# Antibody Fv design against an MmcQ/YjbR family protein

The target was an MmcQ/YjbR family DNA-binding protein from Actinomycetes.

Target sequence (residues unprefixed): MSAAGDRLQDTARKTALSLPDVSHSRPFTPRLDVYKVADKVFLIVTDDPDEQIITVKCEPEHARALERGYASITPGRYLDKRHWISLGPGRGITKQLINDAVEHSYDLVVDG

Starting Fv (heavy chain H:, light chain L:, each numbered sequentially): VH: QVQLVQSGAEVRKPGASVKVSCKASGDTFSDQIYSWVRQAPGQGLEWMGSILPRRGDTAYAQKFQGRVTITADESTSTAYMELSSLRSEDTAIYYCARLDPANITFDSWGKGTLVTVSS VL: DIQMTQSPSTLSASIGDRVTITCRASEGIRSSLAWYQQKPGKAPKLLIYKADSLESGAPSRFSGSGSGTDFTLTISSLQPDDFATYYCQQSLDLPYTFGGGTKLEIK

All structures and outcomes here were computed, and none was confirmed by experiment.

## Heavy-chain loops around Y78 and K81

With H:T28D in place, the binder was predicted to outperform the starting design. The CDR-H1 threonine had made no stable contact, whereas the aspartate formed a salt bridge with target K81, and L:S31 also settled against D39. Engaging the lysine probably helped. This candidate became the incumbent, the design on which further substitutions were made.

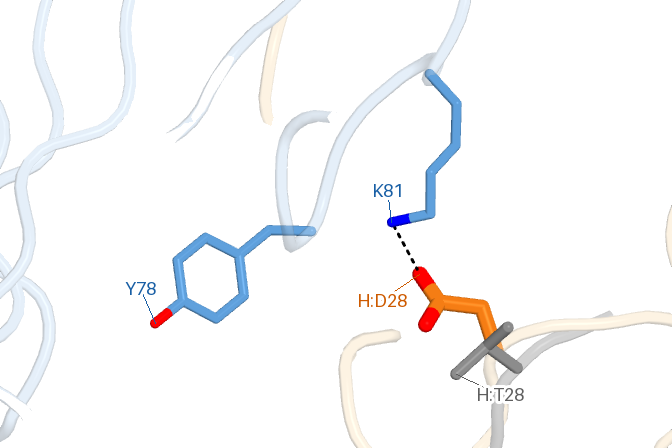
H:T28D near Y78 and K81, with the old side chain gray, the new one orange and target residues blue. The close-ups each come from a single predicted structure, whose polar contacts are dashed; the text goes by what most predictions agree on, which may be fewer bonds.

Predicted affinity for the H:L52E candidate went down, and the incumbent stayed. The CDR-H2 leucine had rested against target L32 and Y78, but glutamate kept only Y78, and the H:D28 bridge to K81 disappeared. A carboxylate is costly to strip of water, which may have made it a poor fit for this hydrophobic patch.

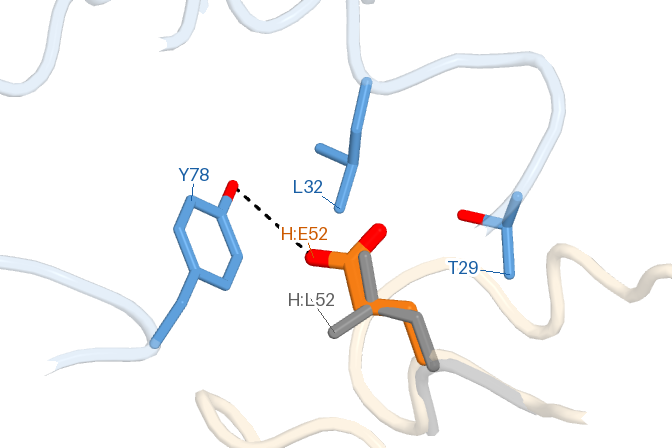
H:L52E with target T29, L32 and Y78.

Judged against the incumbent, the candidate carrying H:R55W and H:P101M had a firmer modelled hold on the target. Tryptophan exchanged the arginine's salt bridge to D48 for a hydrogen bond and lay across R31, T46 and D48. In CDR-H3, methionine kept the proline's contacts with F28 and Y78 while reaching L32 instead of L79. Better packing at either site could explain the gain, and both substitutions were carried forward.

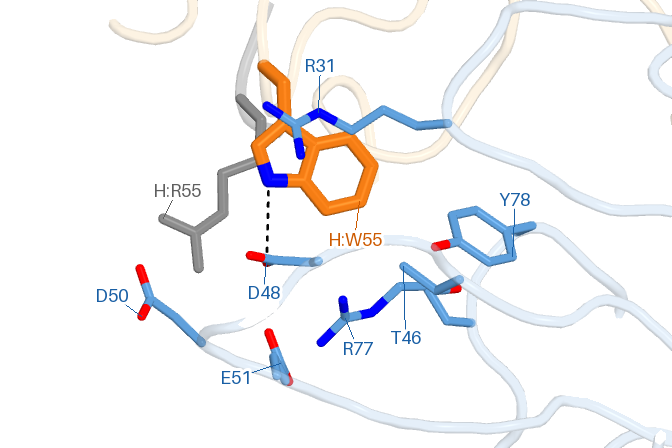
H:R55W among target residues including R31, T46, D48 and Y78.

## The light chain and CDR-H3 around D39 to V41

The predicted outcome of L:S32K with L:K50E for engagement of the target was a loss. The serine had hydrogen-bonded to D39, and the new lysine lay against that residue and bonded to its backbone. At L:50, lysine had contacted D39 and K40, while glutamate only grazed D39. Placing an acid beside an acid was a plausible cost, though it was not tested alone. Neither substitution was kept.

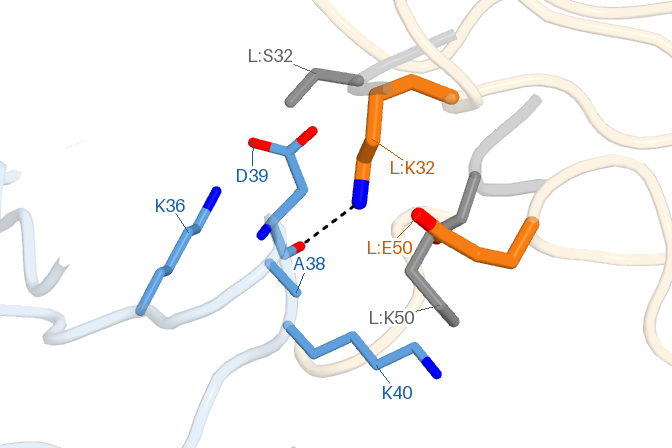
L:S32K and L:K50E with target K36, D39 and K40.

When the binder took on H:M101T and H:A102V, its computed engagement was severely impaired. Threonine kept F28 and hydrogen-bonded to the Y78 backbone, but gave up the methionine's packing with L32 and Y78. Valine pressed against L79 and W84, which alanine had only brushed, and H:I104 lost V41. Shorter reach at H:101 or crowding at H:102 may have been responsible, and the pair was dropped.

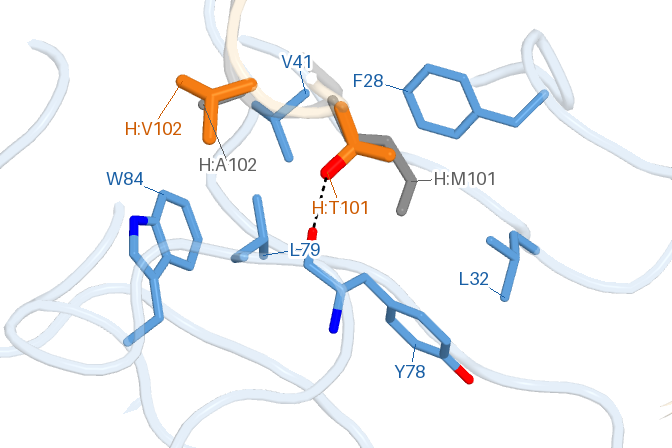
H:M101T and H:A102V with target F28, L32, Y78, L79 and W84.

## The basic patch at R77 and K81

H:D28G together with H:D31E was a predicted loss for binding. Glycine removed the H:28 salt bridge to K81. The glutamate kept the contacts that H:D31 had made with R77 and Y78, and added bridges to R77 and K81. These new charge pairs apparently did not offset the cost of the combined change, so the incumbent stood.

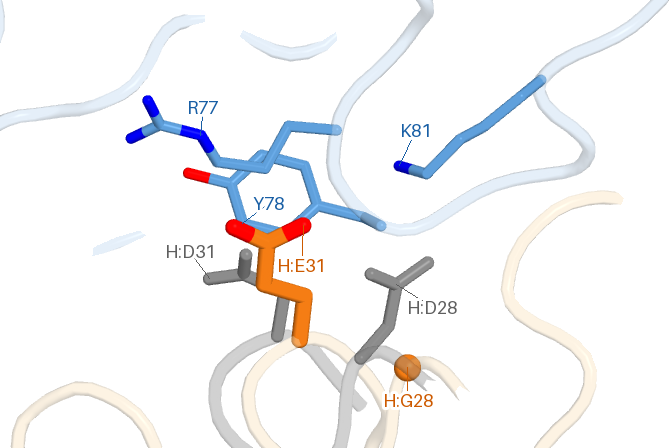
H:D28G and H:D31E with target R77, Y78 and K81.

With H:D31N and H:R54Y in place, the binder was predicted to underperform the incumbent by a wide margin. Asparagine held R77 but lost Y78. Tyrosine removed a positive charge near R77, lay against that residue and hydrogen-bonded to E51, all seemingly favorable. Elsewhere, however, H:W55 lost its hydrogen bond to D48 and H:M101 left L32. Those shifts, or the missing acid at H:31, may have outweighed the tyrosine's contacts. Both substitutions were discarded.

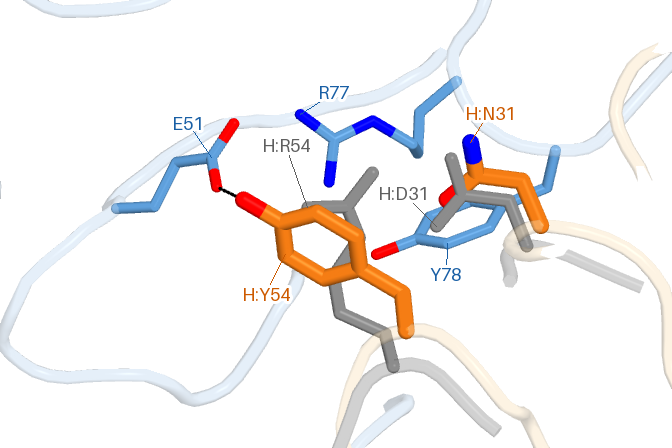
H:D31N and H:R54Y with target E51, R77 and Y78.

## The target loop at P27 and F28

Predicted affinity for the candidate combining H:I33L and L:L94Y went up. Leucine at H:33 met F28 as isoleucine had. In CDR-L3, tyrosine covered both P27 and F28, where leucine had reached only P27. H:D57 also traded its hydrogen bonds to T29 and the R31 backbone for a salt bridge with R31. Aromatic rings sit well against proline and phenylalanine, which offered one explanation, but the substitutions were not separated. Both entered the incumbent.

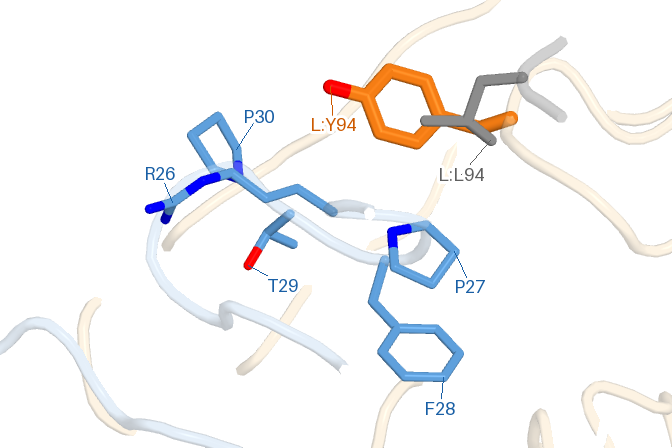
L:L94Y beside the target loop from R26 to P30.

Judged against the new incumbent, the L:D93S candidate's modelled hold was neither firmer nor looser. Serine contacted P27 just as aspartate had, and a backbone hydrogen bond appeared between L:Y94 and P27. The charge at L:93 seemed dispensable, but the substitution was not adopted.

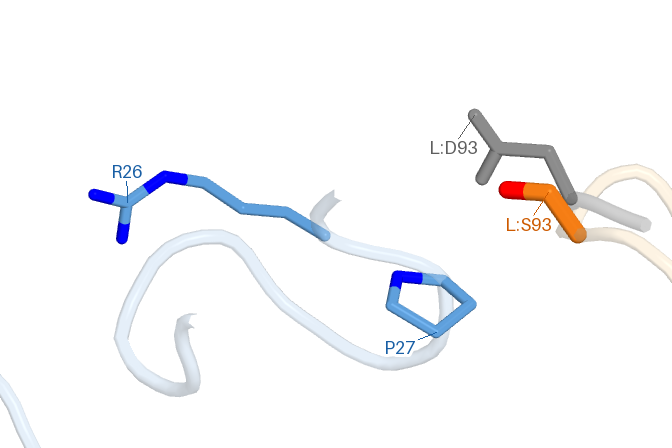
L:D93S with target R26 and P27.

The computed outcome of H:L33N with L:L92G was a loss of engagement. Asparagine scarcely reached F28, against which leucine had packed, and glycine gave up the faint contacts of L:L92 with P27 and K36. H:L52 also came away from target L32 and Y78. A polar amide was probably a poor partner for the phenyl ring, although glycine could also have loosened CDR-L3. The incumbent remained.

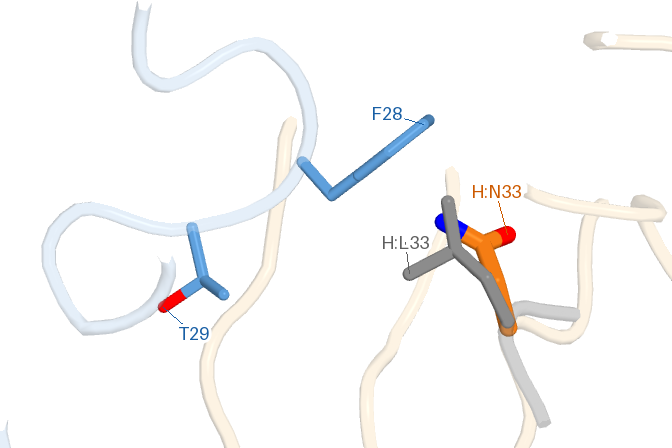
H:L33N with target F28 and T29.

When the binder took on L:D93M, its engagement was predicted to be preserved. Methionine kept the aspartate's contact with P27, and the backbone bond from L:Y94 to P27 appeared again. Acidic, small polar and hydrophobic residues had now fared alike, suggesting that this contact depended little on side-chain chemistry. The aspartate stayed.

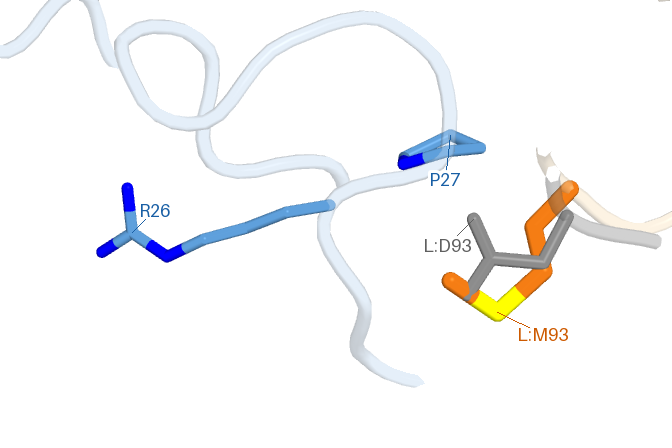
L:D93M with target R26 and P27.

## CDR-H1 along R77 to K81

H:D31I was a large predicted loss for binding and was not kept. Isoleucine retained the aspartate's contact with R77 but not Y78. Further away, the backbone bond between H:A102 and V41 was lost, as was the hydrogen bond from L:R30 to S23. Taken with the glutamate and asparagine candidates, this single substitution suggested that a short acid best suited this basic surface.

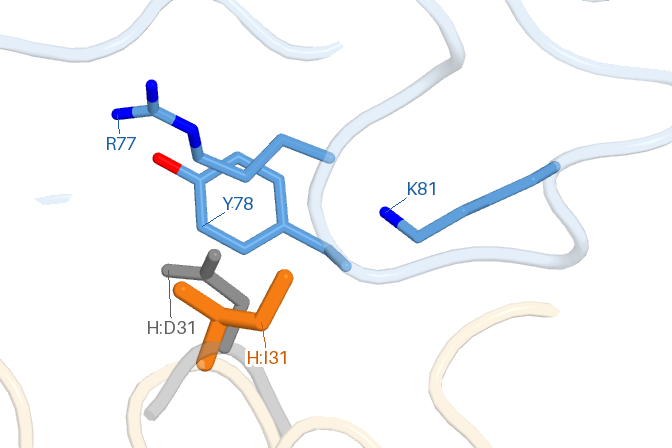
H:D31I with target R77, Y78 and K81.

With H:D28Y and H:N103S in place, the binder matched the incumbent in predicted binding. Tyrosine leaned against K81 in place of the salt bridge, while serine lost the asparagine's marginal contact with K40. Packing along the lysine may therefore have served as well as charge pairing, unless the two substitutions offset each other. Neither was carried forward.

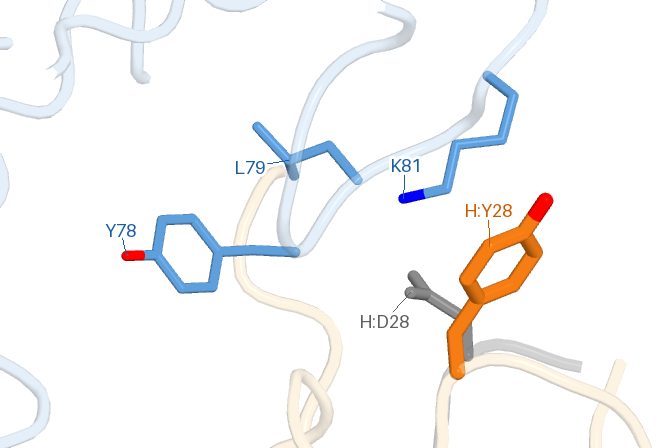
H:D28Y with target Y78, L79 and K81.

## The surface from P27 to K40

Predicted affinity for the H:D57Y candidate went down sharply. The CDR-H2 aspartate had contacted T29 and formed a salt bridge with R31, whereas tyrosine lay against T29 and P30 and no longer engaged R31. L:K50 also lost its packing with D39. The ring apparently could not make up for the lost charge pair, and the aspartate was retained.

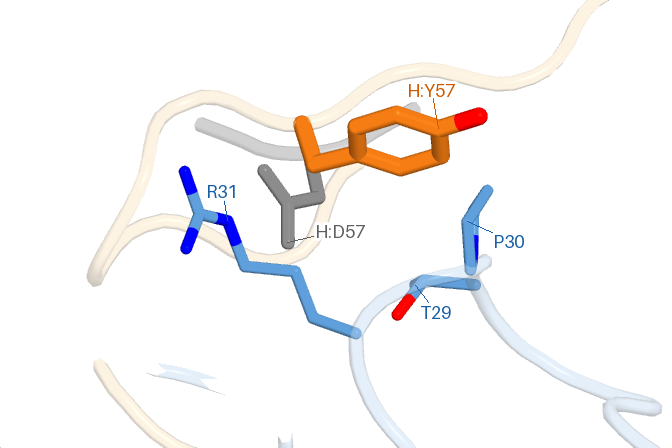
H:D57Y with target T29, P30 and R31.

Judged against the incumbent, the candidate with H:M101Y and L:K50W had a far looser computed hold. Tyrosine kept the methionine's partners and added V34 and I44, but H:L52 lost target L32 and Y78. Tryptophan retained K40 while giving up the lysine's packing and backbone hydrogen bond at D39. The bulkier H:101 may have displaced its neighbor, or releasing D39 may have been costly. The pair was rejected.

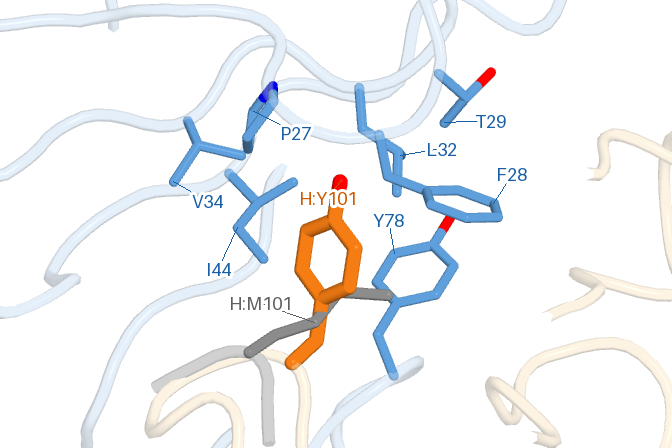
H:M101Y among target residues including F28, L32, V34, I44 and Y78.

The predicted outcome of L:Y94S for engagement of the target was a loss. Tyrosine had covered P27 and F28, while serine only skimmed P27, and H:L52 shifted from L32 and Y78 to T29. This supported the value of a large side chain at L:94, and the tyrosine stayed.

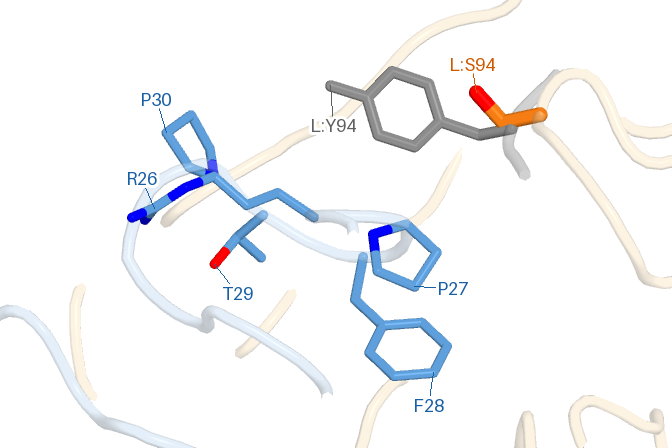
L:Y94S beside the target loop from R26 to P30.

When the binder took on H:D57K and L:R30Y, its modelled engagement was greatly impaired. Lysine found a salt bridge with D48 but put a positive charge beside R31, the aspartate's former partner, and H:W55 lost its hydrogen bond to D48. Tyrosine merely rested against S23, where arginine had hydrogen-bonded to S23 and bridged to D39. Disrupted charge pairing at either site could explain the result, and neither substitution was kept.

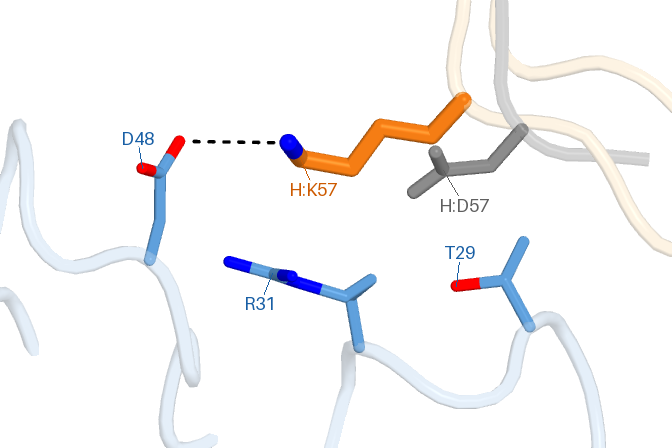
H:D57K with target T29, R31 and D48.

## The whole interface

The best design carried H:T28D, H:I33L, H:R55W, H:P101M and L:L94Y. Its predicted binding was far better than that of the starting Fv, and its interface was modelled with confidence.

Final sequence: VH: QVQLVQSGAEVRKPGASVKVSCKASGDDFSDQLYSWVRQAPGQGLEWMGSILPRWGDTAYAQKFQGRVTITADESTSTAYMELSSLRSEDTAIYYCARLDMANITFDSWGKGTLVTVSS VL: DIQMTQSPSTLSASIGDRVTITCRASEGIRSSLAWYQQKPGKAPKLLIYKADSLESGAPSRFSGSGSGTDFTLTISSLQPDDFATYYCQQSLDYPYTFGGGTKLEIK

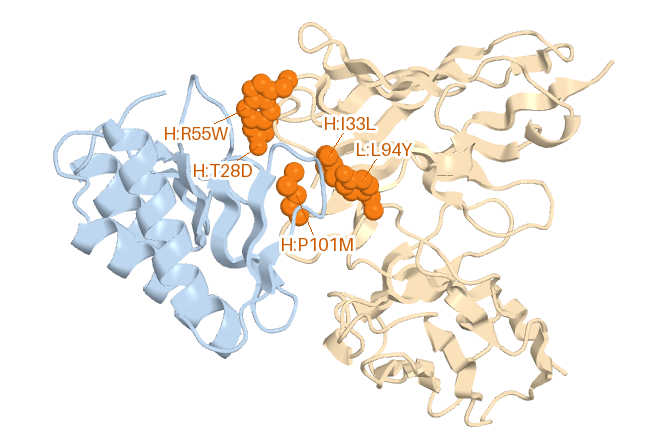
The final complex, with the target pale blue, the binder pale orange and side chains that differ from the start as orange spheres.

The predictions favored a hydrophobic center over target P27, F28, L32 and Y78, supplied by leucines at H:33 and H:52, methionine at H:101 and tyrosine at L:94. Beside it, tryptophan at H:55 covered R31, T46 and D48. Around that center they favored complementary charge: aspartate at H:31 near R77, aspartate at H:57 against R31, and basic residues at L:30 and L:50 near D39. The preferences at H:33, H:55, H:101, L:30 and L:50 rested only on paired substitutions and were less certain. H:28 appeared to benefit from reaching K81, whether with aspartate or tyrosine, and L:93 tolerated each residue tried.

The predictions disfavored polar or charged replacements in the hydrophobic center, loss of the aspartates at H:31 and H:57, and candidates that introduced a like charge beside R31 or D39. New contacts at a substituted position were a poor guide when established ones were lost elsewhere.